A nanobody against a methyltransferase type 11 domain-containing protein

The target, a methyltransferase type 11 domain-containing protein from Alphaproteobacteria: MSGTVDDKYYQVIKPAGFAERLLIAAREKIYADFLAQMQPSHDSRIADIGISDVVTDGANVLERNYPHLANVTACGIGSAENFQRAFPAVHYRQIEPNAPLPFADNTFDIATANAVLEHVGSTVNQINFVRELARIARRVFISVPHRYFPVEHHTAIPLLHYNDRSFSAACALLGKSSWSDEANLILMTRAKLARLAAEAAPDIDAKIGTTGLNLGPFSSNLYLALKKRI

The starting nanobody (VHH): QVQLQESGGGLVQAGGSLRLSCAASGSIFSIENMGWYRQAPGKQRELVAVIQGPEKDYADSVKGRFTISRDNAKNTVYLQMDSLRPEDTAVYYCNAITENEIIRTYWGQGTQVTVSS

This is the structural model for those sequences.
């Protein structure tokens, strides 16, 4: 008696397919907001700071969607062999984590970083990261997961991530304790982003918005946009 | 526009306490992102404490000694400073950050805190 479908496999496929469509929709919205805020032209030089060498994870939102990849310089901390194979038109530059970026002031028209700021290890490093992006480019677009979205993006822990103590406890119980360490993850809010922008770029027009998926008054992601007045 | 008025500074002996107040006025919107900074002579201004919505955070040098709190009805933020040390001597500045369209930062005029040994 063969031919019965495993209920476990059937259930996994259905949730994965729907969840995948939600992730795609969130990333399409982030890209749409990047376009709306940054308004790149055909000739815009764009830096993408902190690419993923796990290309199939979809984290490289710019490179997957932007048509003028020869004008894109992507930066990462490794050799990025998979990334460079997938996006051969993109210029790749290896960088050191939390170090000055190897570019002169205003080398780029636009700098963007997606899901990087929450991983730089400290608030001081976050300020320096935003300051460096604002140094190398005339416009900056940074996106981060939103702490108050009902499900935490990295761990899938619902609601308990609203409180640091309950988040740490949930991470420990689920074997995800490395994510509760601020060296690995700093959960972001509008208020934290606003203060970071004020510290890093006090003389530059800064705006915070919501992006990604919406769930009532909550968004899955936030963006910080900086625009020099020149 | 937002106006910030600090009060409560002064001279105190080491080990003593002070309570700083910062009243915000001007805008009809509540200000949820407020903080205290300090600047000692010859030093850069440094963050002391922030209150950001429900969250509070402190500089390592003041953790366990200073407490930030807010009265939303009065648009006032407090800094309770206990176990004061001579190295806490500085001008203390209140600030507020608003997000109406563009991020704006507002500073008070500062209040002197002097801790004698």

The site centred on a target helix carrying Arg190, Ala191, Lys192, Ala194, Arg195, Ala198 and Glu199. Beside it lay a strand, Asp205 to Ile208, and a loop bearing Arg147 and Tyr148. The nanobody's CDR1 and framework met the helix, CDR2 reached toward the loop, and CDR3 joined the strand through a backbone hydrogen bond. Numbering is sequential along each chain rather than by an antibody scheme, and every residue numbered above 117 here is the target's.

All structures and changes in binding were computed, and none was measured at the bench. Each design was built on the best so far, the reference, which at first was the starting nanobody.

The first design combined Glu55Asp in CDR2 with Glu99Leu in CDR3. Glu55 had formed a salt bridge with target Arg147 and a hydrogen bond with Tyr148, while Glu99 had paired with Arg190 and rested on Ala194. Modelled in complex with the target, the variant was seemingly a much weaker binder. It had no reliable pose to inspect. Leucine cannot form a salt bridge and aspartate has less reach than glutamate, but the two effects could not be separated.

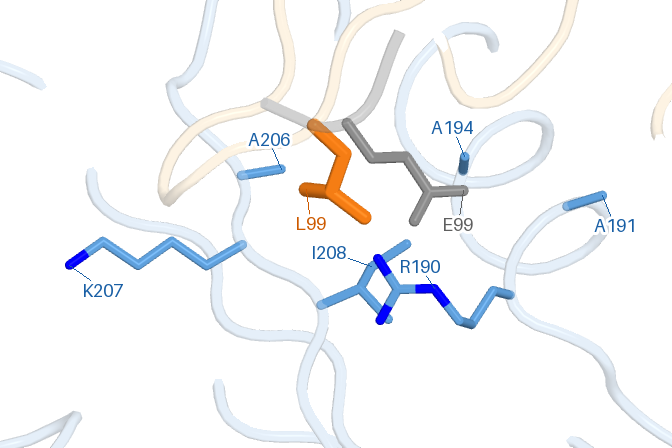
Glu99Leu is shown near target Arg190, Ala194 and Ile208, with the old side chain gray, the new one orange and the target's residues blue. Here and below, any dashes link polar atoms that lie close in one sampled model; a bond that most other predictions lack is treated as absent in the text.

The next design paired Glu55Asp, at the Arg147 contact, with Asn33Glu in CDR1. Asn33 had hydrogen-bonded to target Arg195 and the backbone of Ala191. Once these replacements were made, the predicted interaction was badly undermined, and the nanobody could not be placed with confidence. Glutamate lacks the amide's hydrogen bond donor, which may have mattered at Ala191.

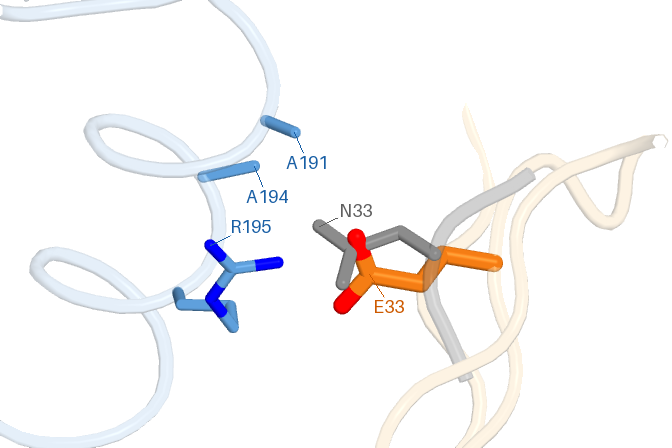
Asn33Glu is shown beside target Ala191, Ala194 and Arg195.

Gly35Lys and Ile97Phe came together. The nanobody's Gly35 had only grazed target Arg195, and Ile97 had lain against Ala194 and Arg195. For predicted binding, the pair was very harmful. No dependable pose emerged, though both replacements added bulk near the helix, and a lysine might have been repelled by Arg195.

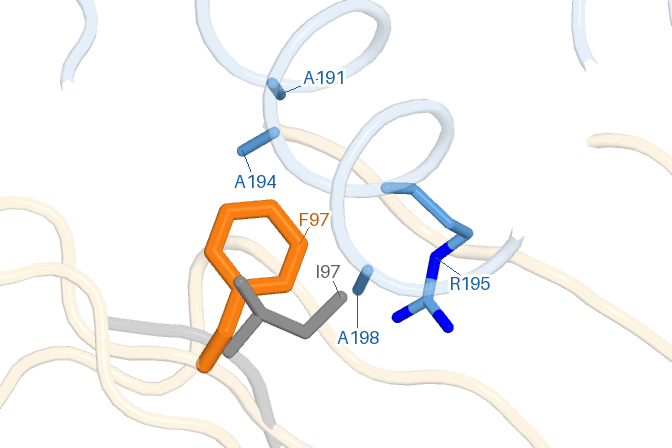
Ile97Phe, laid onto the earlier design's pose, is shown with target Ala194, Arg195 and Ala198.

Pro54Ser and Ile102Val altered a CDR2 proline that had brushed target Tyr148 and a CDR3 isoleucine that had rested on Asp205. If tested, this design would be expected to finish far behind the reference. Val102 still met Asp205, but Ser54 had no consistent partner. Elsewhere, the nanobody's Tyr37 lost its hydrogen bond to Glu199, and Gln52 came off Lys192. Perhaps the rigid proline had held CDR2 in shape, although the smaller valine could also have contributed.

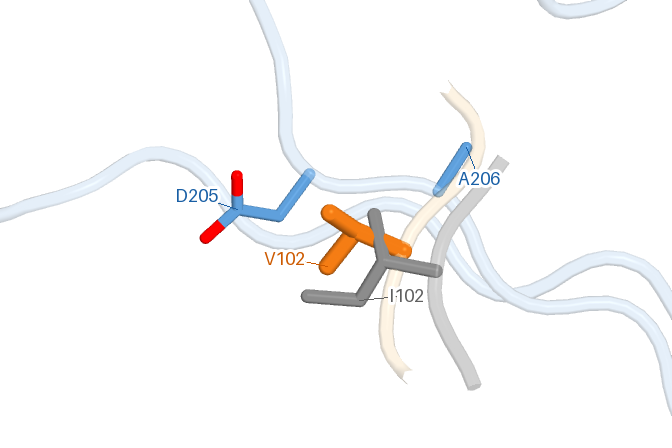
Ile102Val is shown next to target Asp205 and Ala206.

Asn33Gln and Gly35Trp both fell in CDR1, where Asn33 had bonded to target Ala191 and Arg195 and Gly35 had just reached Arg195. In the modelled complex, the variant appeared to bind far more weakly. Its placement was uncertain, so crowding of the helix by a longer amide and a large indole was only a plausible explanation.

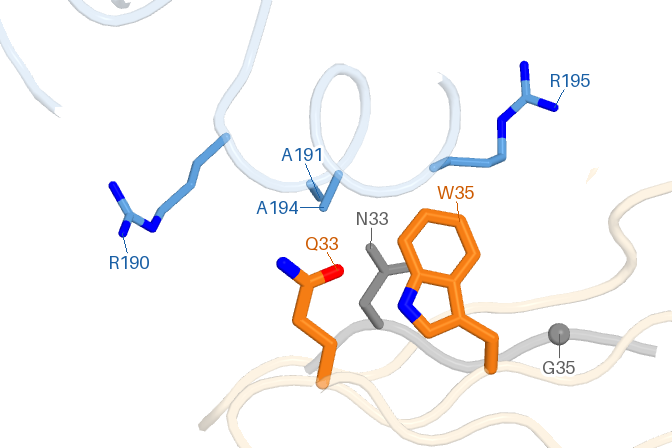
Asn33Gln and Gly35Trp are shown with target Ala191, Ala194 and Arg195.

Glu55Ile was made alone, at the nanobody residue that had engaged target Arg147 and Tyr148. With it in place, the computed interaction was severely weakened, and no convincing pose remained. Isoleucine's side chain can supply neither a salt bridge nor a hydrogen bond, which suggested that this loop favored an acidic partner.

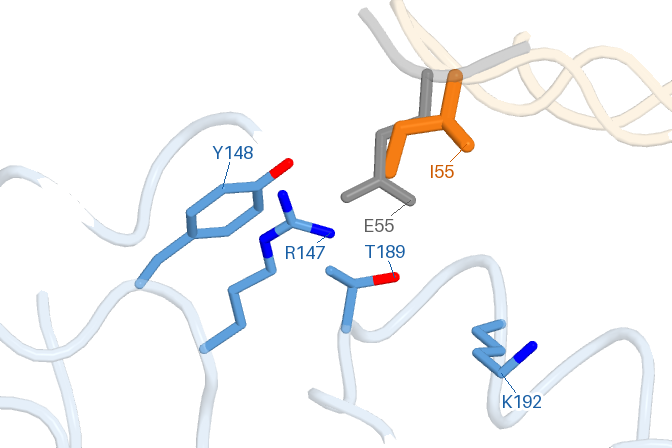
Glu55Ile is shown near target Arg147 and Tyr148.

Gln52Asp was then combined with Glu55Tyr. Gln52 had hydrogen-bonded to the backbone of target Ala191 and leaned on Ala191 and Lys192, while Glu55 had held the Arg147 loop. These replacements did great harm to predicted binding and left no trustworthy pose. Losing the acid at 55 was again a likely cause, with Asp52's share unknown.

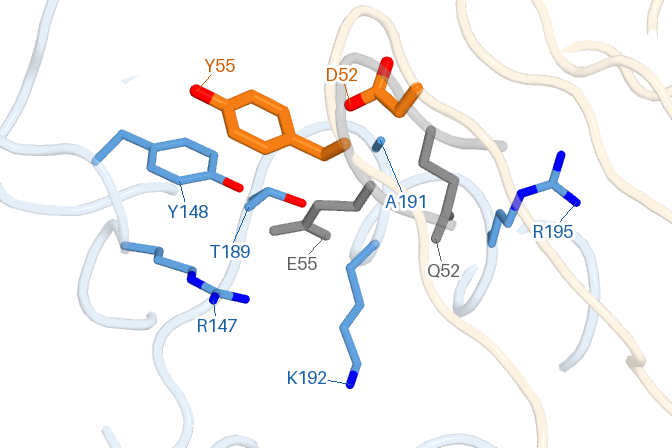
Gln52Asp and Glu55Tyr are shown among target Arg147, Tyr148, Ala191 and Lys192.

Gln52Met, on its own, replaced the same glutamine over target Ala191 and Lys192. In a test, it would be predicted to come out ahead of the reference. Methionine gave up the backbone hydrogen bond but lay across Ala191, Lys192 and Arg195, and the nanobody's Ile97 gained contact with Ala198. Lysine and arginine have long hydrocarbon stems, and covering them with a flexible, nonpolar side chain apparently outweighed the lost bond. This design became the reference.

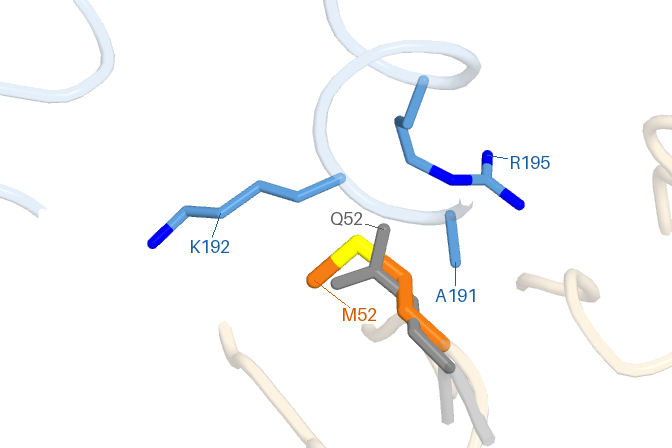
Gln52Met is shown against target Ala191, Lys192 and Arg195.

On that background came Asp57Glu and Ile102Phe. Asp57 in CDR2 had made no lasting contact, and Ile102 in this reference only skimmed target Asp205 and Ala206. Modelled with the target, the variant was seemingly a stronger binder. Glu57 formed a salt bridge with Lys192, presumably thanks to its extra methylene, and Phe102 settled against Asp205 and Lys207. Either could have supplied the gain, and both were carried forward with Met52.

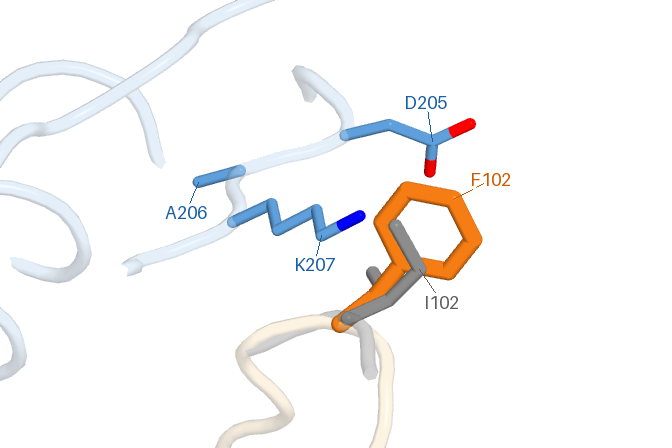
Ile102Phe is shown alongside target Asp205, Ala206 and Lys207.

Asn33Asp and Met52Ser changed the asparagine bonded to target Ala191 and Arg195 and the methionine spanning Ala191, Lys192 and Arg195. Once both were made, the predicted interaction was greatly undermined. Asp33 gained a salt bridge with Arg195 but lost the bond to Ala191, Ser52 scarcely reached Ala191, and the nanobody's Glu55 parted from Arg147. A new charge pair apparently could not repay those losses.

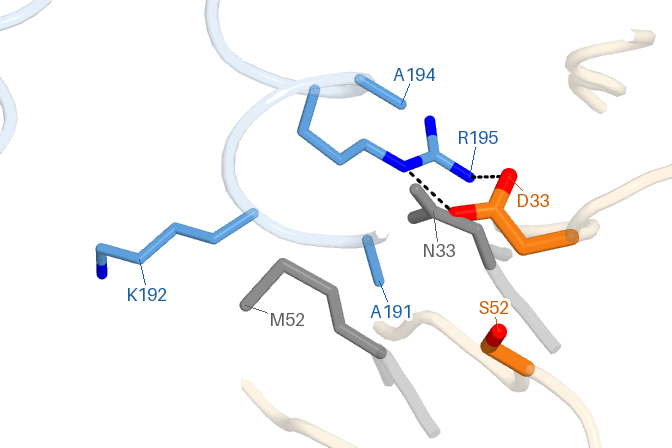
Asn33Asp and Met52Ser are shown with target Ala191, Lys192 and Arg195.

Glu55Asp and Ile103Val each removed one carbon. Glu55 had paired with target Arg147, while Ile103 had sat against Ala194, Ala206 and Ile208 and made the backbone hydrogen bond to Ala206. For predicted binding, the pair was beneficial, and this design became the reference. Both new residues kept those contacts, and the nanobody's Glu99 added packing against Arg190. The contacts did not clearly explain the gain or assign it to either replacement. Asp55 had appeared in two much poorer designs, so its companions or the background probably made the difference there.

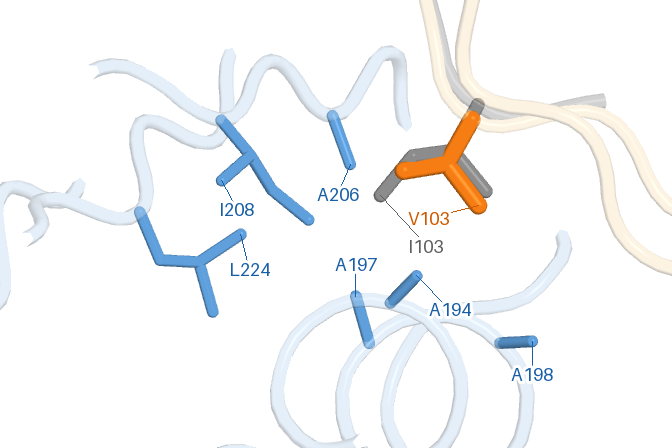
Ile103Val is shown among target Ala194, Ala206 and Ile208.

Asn33Glu and Glu99Leu were next tried together. Asn33 had retained its bonds to target Ala191 and Arg195, and Glu99 had lain against Arg190 in a salt bridge. The prediction put this design far behind the reference. Leu99 touched Arg190 and Ile208, and the nanobody's Glu32 took over the bridge to Arg190. Glu33 and Glu57 both paired with Arg195, but that arginine lost its hydrogen bonds to the nanobody's Tyr37 and Asn95 and its contact with Met52. Disrupting this network probably cost more than the new bridges returned, though Leu99 may have shared the blame.

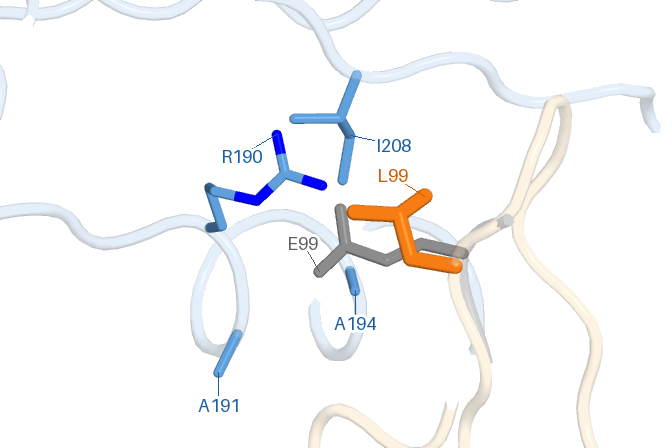
Glu99Leu is shown with target Arg190, Ala194 and Ile208.

Asp55Glu and Val103Leu lengthened the acid paired with target Arg147 and the side chain nestled against Ala194, Ala206 and Ile208. As modelled, the variant seemed a weaker binder. Both positions kept their partners, but Glu99 lost its packing against Arg190. That contact had arrived with the shorter pair, hinting that small residues let the nanobody seat better, without showing which position mattered.

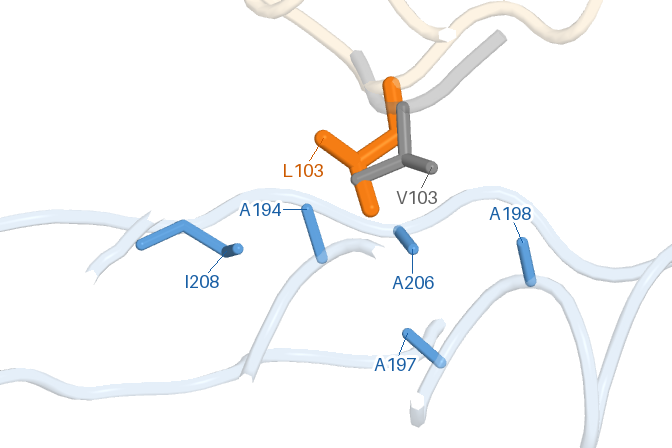
Val103Leu is shown near target Ala194, Ala198, Ala206 and Ile208.

Val50Asp and Asp55Trp replaced a CDR2 valine resting on target Arg195 and the aspartate bridging to Arg147. With these made, the computed interaction was sharply weakened. Asp50 formed a salt bridge with Arg195, and Trp55 spread over Arg147, Tyr148, Tyr162 and Asn163. The nanobody's Leu47 also reached Arg195, and Glu99 shifted its packing from Arg190 to Ile208. However, the Arg147 salt bridge was gone, and Arg195 lost its contacts with Asn33 and Met52. The added contacts were presumably poor substitutes for those they displaced.

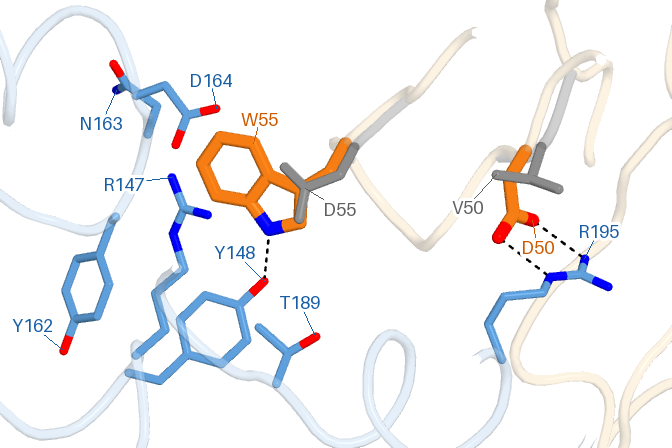
Val50Asp and Asp55Trp are shown with target Arg147, Tyr148, Tyr162, Asn163 and Arg195.

The best design overall carried Gln52Met, Glu55Asp, Asp57Glu, Ile102Phe and Ile103Val, and was predicted to bind far better than the starting nanobody.

Its sequence: QVQLQESGGGLVQAGGSLRLSCAASGSIFSIENMGWYRQAPGKQRELVAVIMGPDKEYADSVKGRFTISRDNAKNTVYLQMDSLRPEDTAVYYCNAITENEFVRTYWGQGTQVTVSS

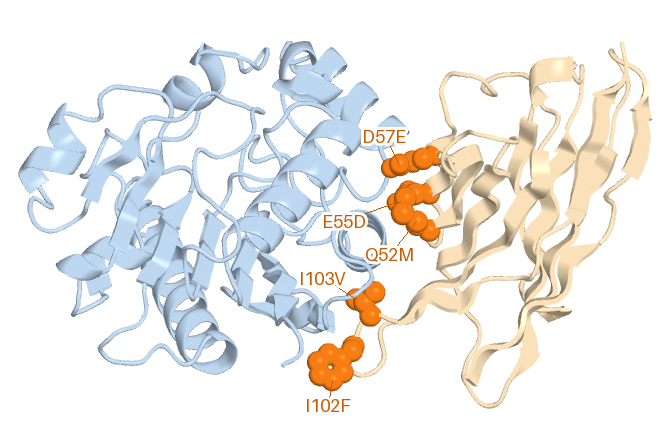
The whole final complex is shown with the target pale blue, the nanobody pale orange and the side chains that differ from the start as orange spheres.

The predictions favored a binder built around target Arg195, with hydrogen bonds from Asn33, Tyr37, Asn95 and the backbone of Met34, and nonpolar cover from Val50, Met52 and Ile97. Methionine at 52 was the only gain traced to a single replacement. Around that core, they favored acids at binder positions 55, 57 and 99, facing Arg147, Lys192 and Arg190 respectively. Along the target strand, the preferred design had an aromatic ring at 102 and a small branched side chain at 103, whose backbone bonded to Ala206.

The predictions argued against a hydrophobic or aromatic residue at 55. On the evidence of paired replacements only, they also disfavored bulk at 35 and 97, short polar residues at 52, leucine at 99 or 103, and the loss of Asn33 or Pro54. Above all, Arg195 seemed best served by neutral polar and nonpolar neighbours, since every design with an acid at 33 or 50 was predicted to bind far worse, even when a salt bridge formed.